Q: The target is a PKD domain-containing protein from Algoriphagus, possibly just one domain of it.

Target sequence: MKKLFLSTILSIFFLGFSTSCSEEDKDNFECAVESGKVDLYHDVDSSDPKTINLELRYVGNHTVLDILWDYGDGTSETVSGKETSHTYADAGNYKVTATFIIQEDSNNFCEFELDENVTAAE

Starting binder: SLKGKWTPKQLRSFIRQMAEIMIETIQEIIDAIENGEDDDIIIELIKELILFYRIRQKLIAMLNQ

Predicted complex (target, then binder):
Amino acid sequence: MKKLFLSTILSIFFLGFSTSCSEEDKDNFECAVESGKVDLYHDVDSSDPKTINLELRYVGNHTVLDILWDYGDGTSETVSGKETSHTYADAGNYKVTATFIIQEDSNNFCEFELDENVTAAE
Amino acid sequence: SLKGKWTPKQLRSFIRQMAEIMIETIQEIIDAIENGEDDDIIIELIKELILFYRIRQKLIAMLNQ
Repeated sequence: MKKLFLSTILSIFFLGFSTSCSEEDKDNFECAVESGKVDLYHDVDSSDPKTINLELRYVGNHTVLDILWDYGDGTSETVSGKETSHTYADAGNYKVTATFIIQEDSNNFCEFELDENVTAAE
Repeated sequence: SLKGKWTPKQLRSFIRQMAEIMIETIQEIIDAIENGEDDDIIIELIKELILFYRIRQKLIAMLNQ
């Protein structure tokens, strides 16, 4: 079982980089693969139409470090964990940006920035 | 949506490499079926193939931004 996941990636990795693989080329591709494992999700709070609940969803097996949330209204905060909630003062459309690191180990990590449009309602 | 991190040249290379990984995963599914592997092993391979397809589609979307 283990062979089928790791072995496939290793085989393609070596074949895809057979001529002159650099560490930078491998790191870039690995981060591109990791980027496909993250998504932002949001919903409007059931009790407050100006409160947006936010989640960074990650289906990989590495560590998501603290997330910097920029709420698009001039406020931001760094949050431990993959969930946060924000209450907007005014109804409107906002762009929320999550900035974070996914870390495999102390020497291998990927930086990402995702955004999502949210609507705070009256 | 992931903000622009990769050049178009890098994205085209990643998209090609993802297709190569998907082809290899399909071969592993075929081999697992022919070898009589348990259904749960085959299902996990299929889930992996679907994940690689979704990753590839996201990279294509980034290229078209």

A: Every structure and outcome here is a computed prediction, with no laboratory measurement behind it.

Q: I only have budget for variants that improve binding. Does the binder mutation set S1G+K3A+E48N+K58R qualify?

A: It doesn't; predicted binding falls sharply. Originally, the binder's Ser1 hydrogen-bonds to target Asp115, while its Lys3 and Lys58 form salt bridges with target Glu113 and Asp39. Binder Glu48 only grazes the target. The variant has no reliable placement, so stripping polar side chains from the binder's N-terminal loop is only a possible cause.

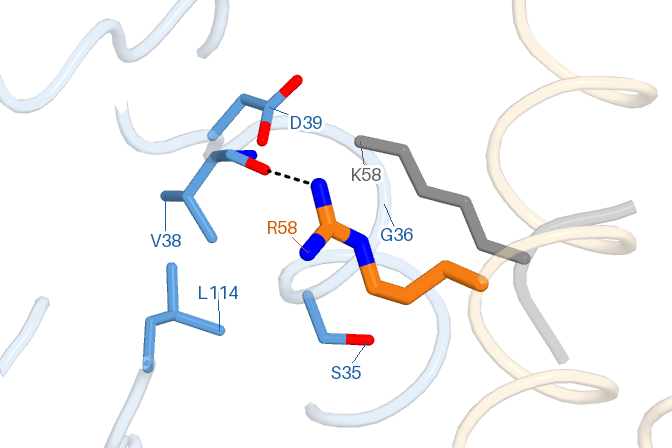
K58R near target Gly36 and Asp39, with the old side chain gray, the new one orange and target residues blue. In every panel, a dashed line is a polar contact in that particular model; the text follows the consensus of the predictions, so the two can differ.

Q: Gain, loss or no change from L2M+K5Q?

A: A predicted gain, and this becomes the parent sequence. Binder Met2 keeps leucine's contacts with target Phe112 and Leu114 and adds Ser35, perhaps through its longer, flexible side chain. Binder Gln5, like lysine, touches target Phe112 and hydrogen-bonds to the Glu111 backbone.

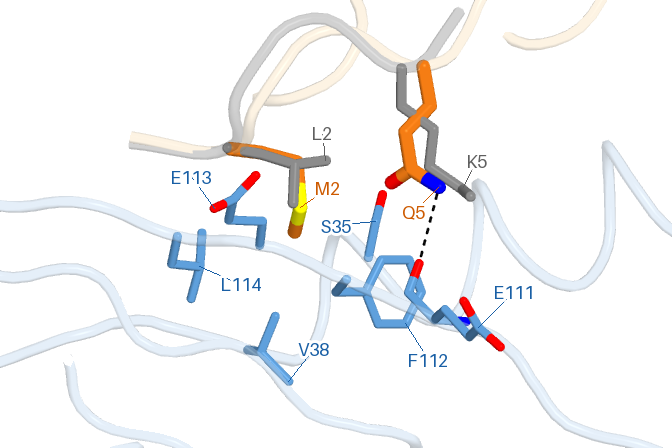
L2M+K5Q with target Ser35, Glu111, Phe112 and Leu114.

Q: Judge the E20P+E44I variant: does binding to the target drop?

A: Yes, it is predicted to drop. In the binder's first helix, Glu20 brushes target Ile12, whereas proline meets target Phe13, and the binder shifts. Position 44 makes no lasting contact either way. Proline lacks the backbone hydrogen a helix needs, so distortion is plausible.

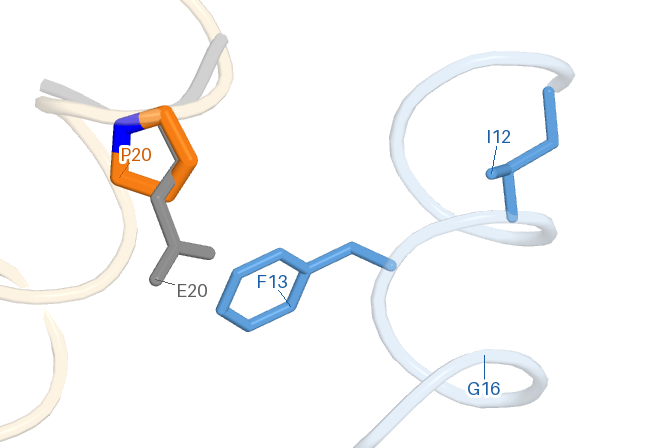
E20P beside target Ile12 and Phe13.

Q: Does M2K+E20D+E48L+L59I earn a place in my budget?

A: It doesn't; modelled binding goes far down, with no trustworthy arrangement of the complex. Binder positions 20, 48 and 59 have little or no contact in the parent sequence. Its Met2, however, lies against target Phe112 and Leu114, a greasy patch where a charge may be unwelcome.

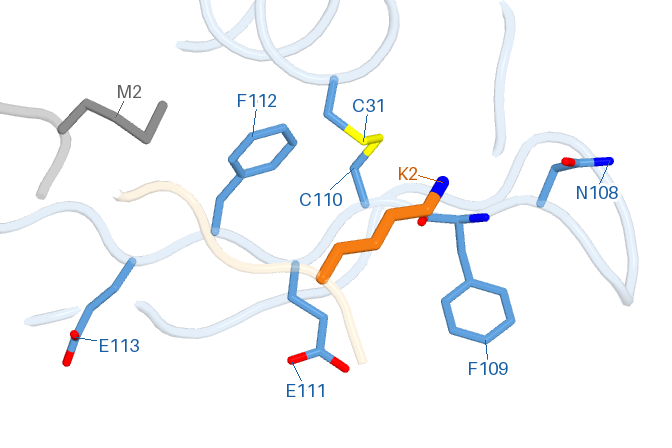
M2K, laid onto the earlier design's pose, near target Glu111, Phe112 and Glu113.

Q: Gain, loss or no change from L59I+M62L?

A: No change is predicted, so neither is kept. In the binder's second helix, Ile59 rests more firmly against target Ala32 than leucine does, while Leu62 gives up methionine's faint touch on target Ser35. These small differences may offset each other.

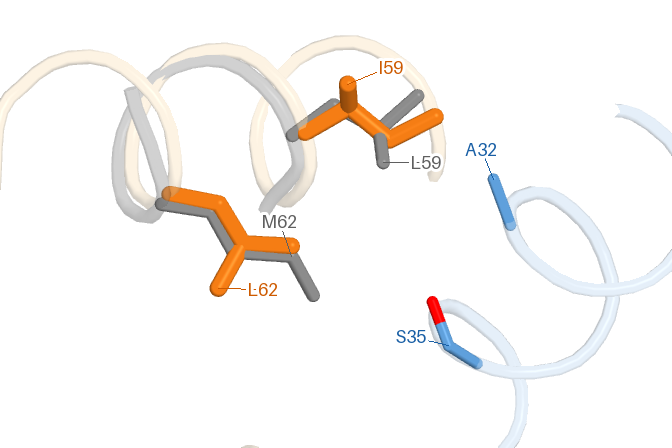
L59I+M62L with target Ala32 and Ser35.

Q: Judge F14Y+Q17R+R54H: does binding drop?

A: No, it climbs in the prediction, and all three carry forward. Binder Tyr14 covers target Asn28, Phe29 and Ala32, as phenylalanine does. Binder Arg17 keeps target Phe29 but loses target Phe17, and position 54 stays out of steady contact. A positive charge at 17 may suit this acidic target, though the contacts don't explain the gain.

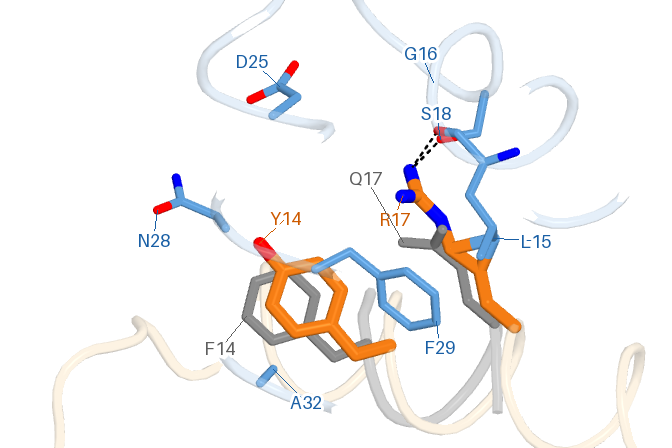
F14Y+Q17R near target Asp25, Asn28, Phe29 and Ala32.

Q: Does W6F+I46T+I55V+M62Q qualify for the budget?

A: It qualifies; predicted binding goes up, giving a new parent sequence. Binder Phe6 keeps tryptophan's contacts with target Cys31 and Ala32, trading Ser35 and Phe112 for Asn28. Binder Val55 meets target Val33, Gly36 and Lys37, as isoleucine does, and position 46 makes no lasting contact.

Binder Gln62 turns a faint touch into a hydrogen bond with target Ser35, whose hydroxyl suits an amide. Elsewhere, binder Leu51 reaches target Lys37, and binder Lys58 loses a hydrogen bond to the target Gly36 backbone. No single mutation can take the credit.

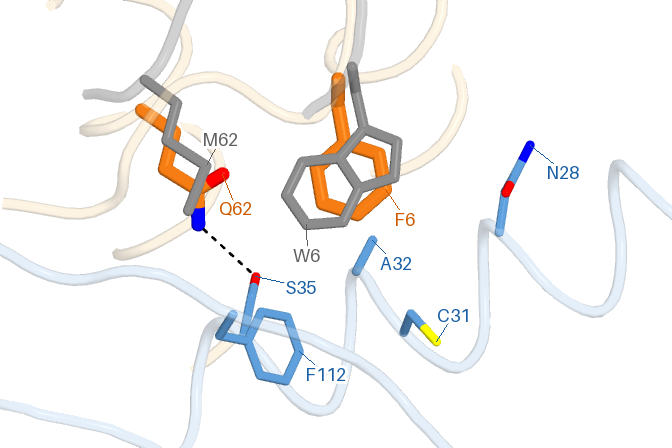
W6F+M62Q with target Asn28, Cys31, Ala32 and Ser35.

Q: Gain, loss or no change from I42V+F52E?

A: A computed gain, and both join the parent sequence. Neither position in the binder's second helix holds a target contact before or after, so the contacts leave this unexplained.

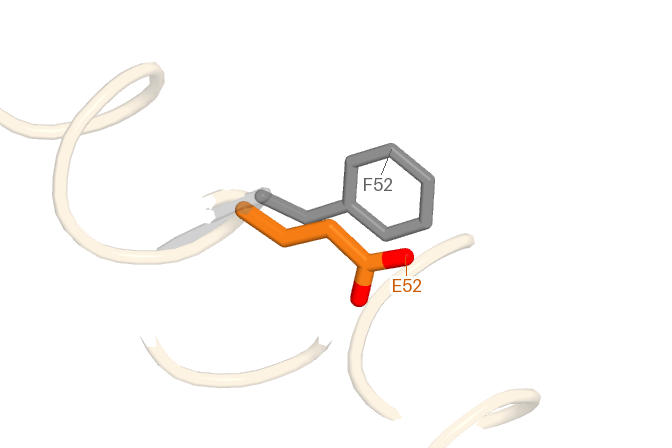
F52E, with no target residue close enough to draw.

Q: Judge R16D+I23E: does binding drop?

A: No, it is expected to hold steady, and the parent sequence stays. Both positions in the binder's first helix remain clear of the target, which may be why the added negative charge is tolerated.

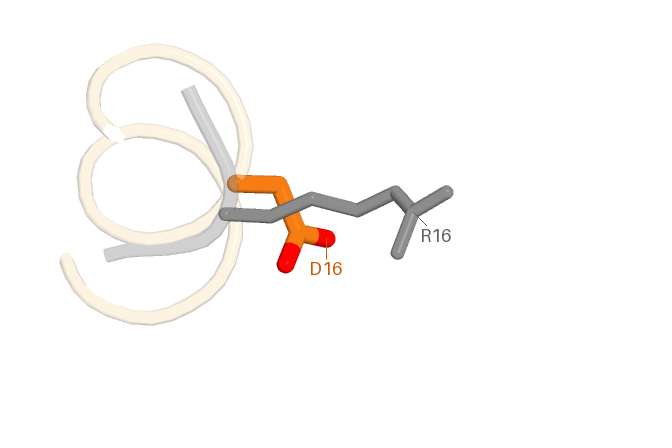
R16D, with no target residue in drawing range.

Q: Is G4N+A61E worth my budget?

A: It isn't; predicted binding is flat. Neither binder position 4, in the loop, nor 61, in the second helix, engages the target with either side chain.

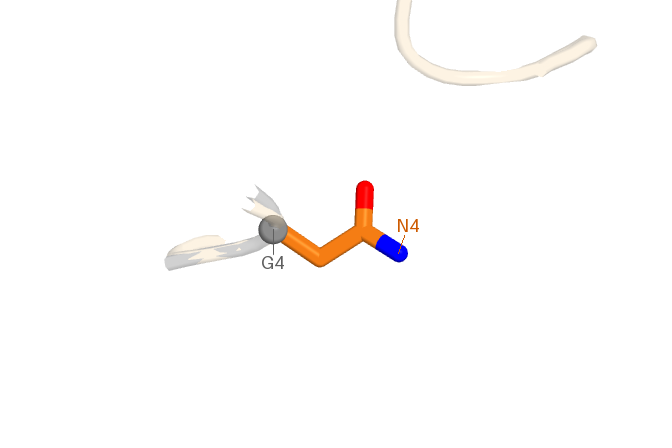
G4N, with no target residue near enough to show.

Q: Gain, loss or no change from Q5K+R16K?

A: No computed change, so the pair is set aside. Binder Lys5 makes glutamine's contacts with target Glu111 and Phe112, position 16 stays clear, and binder Phe6 loses target Asn28. The tolerance at position 5 hints that Met2 matters more in the second round's gain.

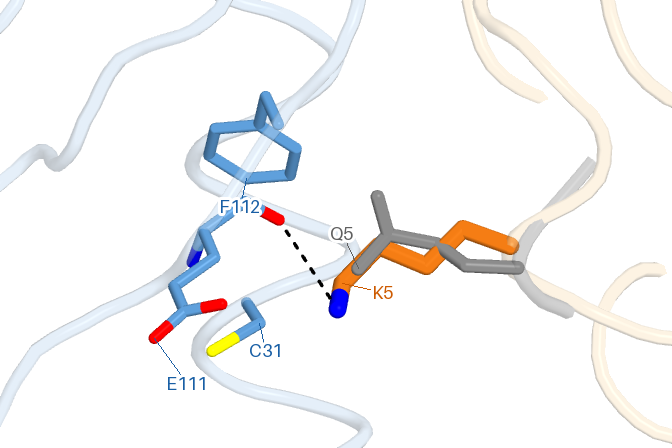
Q5K beside target Glu111 and Phe112.

Q: Judge M2P+R17E: does binding drop?

A: Yes, the predicted drop is large. Binder Pro2 keeps only target Leu114 of methionine's three partners. The binder shifts, and its Ser1 and Lys3 lose their backbone hydrogen bonds to target Asp115 and Glu113. In the current parent sequence, Arg17 forms a salt bridge with target Asp25, which glutamate cannot do. Either a kinked loop or the reversed charge could be responsible.

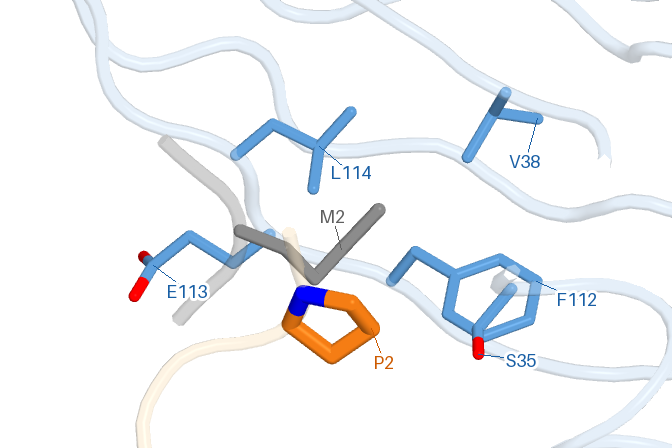
M2P with target Ser35, Phe112, Glu113 and Leu114.

Q: Does G4N+K47E+A61E qualify for the budget?

A: It doesn't; modelled binding is flat. This adds K47E to a pair already predicted to be neutral, and all three binder positions remain without steady target contact.

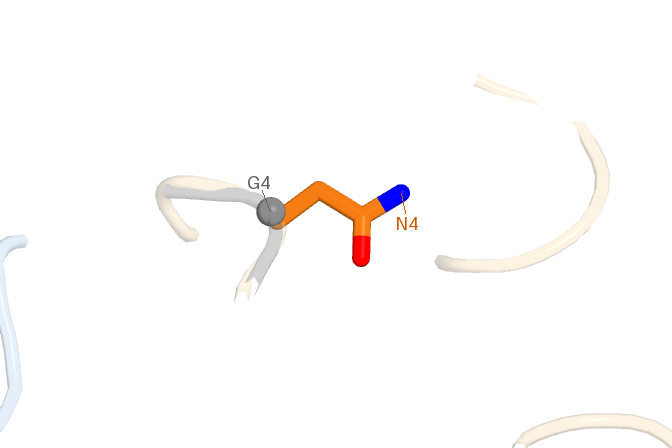
G4N, with no target residue close enough to appear.

Q: Gain, loss or no change from H54R+K58E?

A: A predicted loss. Binder Glu58 still lies against target Gly36 but forfeits lysine's salt bridge to target Asp39, and the like charges probably repel. Binder Arg54 also loses histidine's light touch on that glycine.

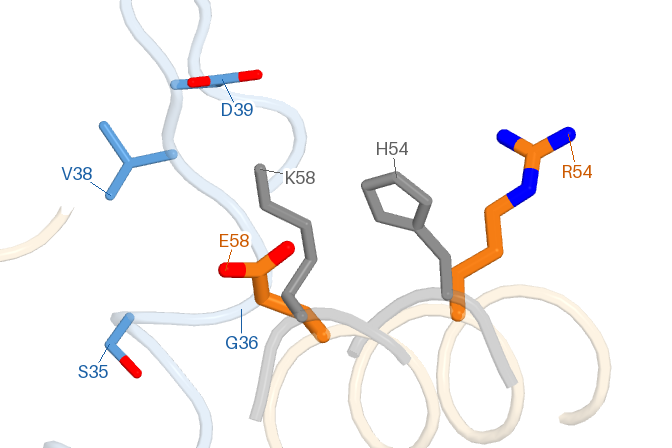
H54R+K58E near target Gly36 and Asp39.

Q: Judge Q5L+Y14L+K58R: does binding drop?

A: Yes, steeply in the prediction, and the binder has no dependable position. Its Leu5 lacks glutamine's hydrogen-bonding side chain, its Leu14 removes the ring beside target Phe29, and its Arg58 keeps the charge but changes shape. Any of these could contribute.

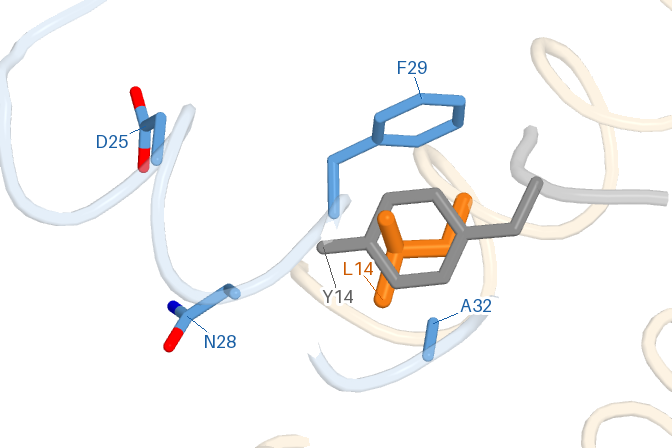
Y14L with target Asn28, Phe29 and Ala32.

Q: Does Y14F+K58H make the budget?

A: It doesn't; predicted binding goes down. Binder Phe14 retains tyrosine's contacts. Binder His58 hydrogen-bonds to target Ser35 but abandons target Asp39. The binder's Gln62 loses its own bond to that serine, and its Arg17 loses target Asp25. The new bonds apparently fail to make up for the losses.

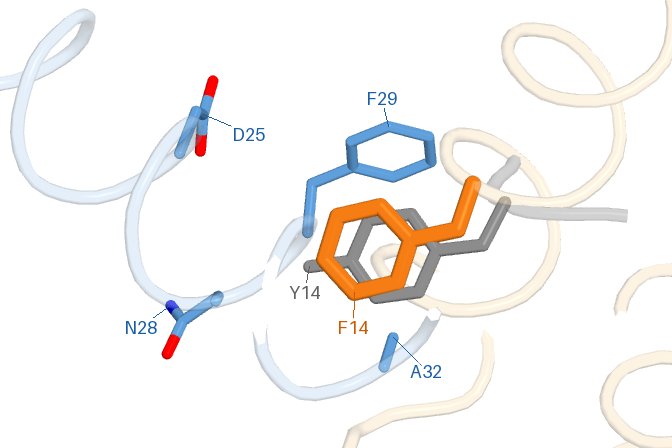
Y14F near target Asp25, Asn28, Phe29 and Ala32.

Q: Which design comes out best?

A: The eighth round's, carrying L2M+K5Q+W6F+F14Y+Q17R+I42V+I46T+F52E+R54H+I55V+M62Q. It is predicted to bind far better than the start, with a confidently modelled interface.

Final binder: SMKGQFTPKQLRSYIRRMAEIMIETIQEIIDAIENGEDDDIVIELTKELILEYHVRQKLIAQLNQ

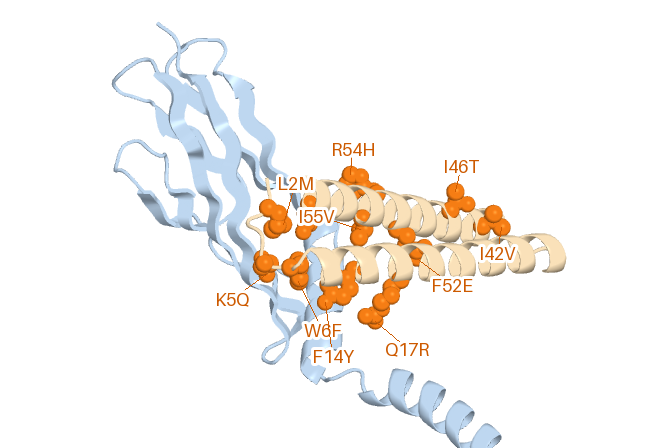
The whole final complex, target pale blue and binder pale orange, with side chains that differ from the start as orange spheres.

Q: What does this target want from a binder?

A: The predictions favor a loop whose Ser1 and Lys3 pair their backbones with target Asp115 and Glu113, with hydrophobic Met2 against target Phe112 and Leu114, and glutamine or lysine at binder position 5.

Along the target's helix, they favor aromatic binder residues at 6 and 14, nonpolar ones at 18 and 21 against target Phe29, and aliphatic ones at 51, 55 and 59. Binder Arg17, Lys58 and Gln62 supply polar partners for target Asp25, Asp39 and Ser35.

They disfavor proline at binder position 2 or 20, lysine at 2, leucine at 14, glutamate at 17, and every tried replacement of Lys58, even arginine. Each of these comes with other mutations, so the individual warnings remain inferences.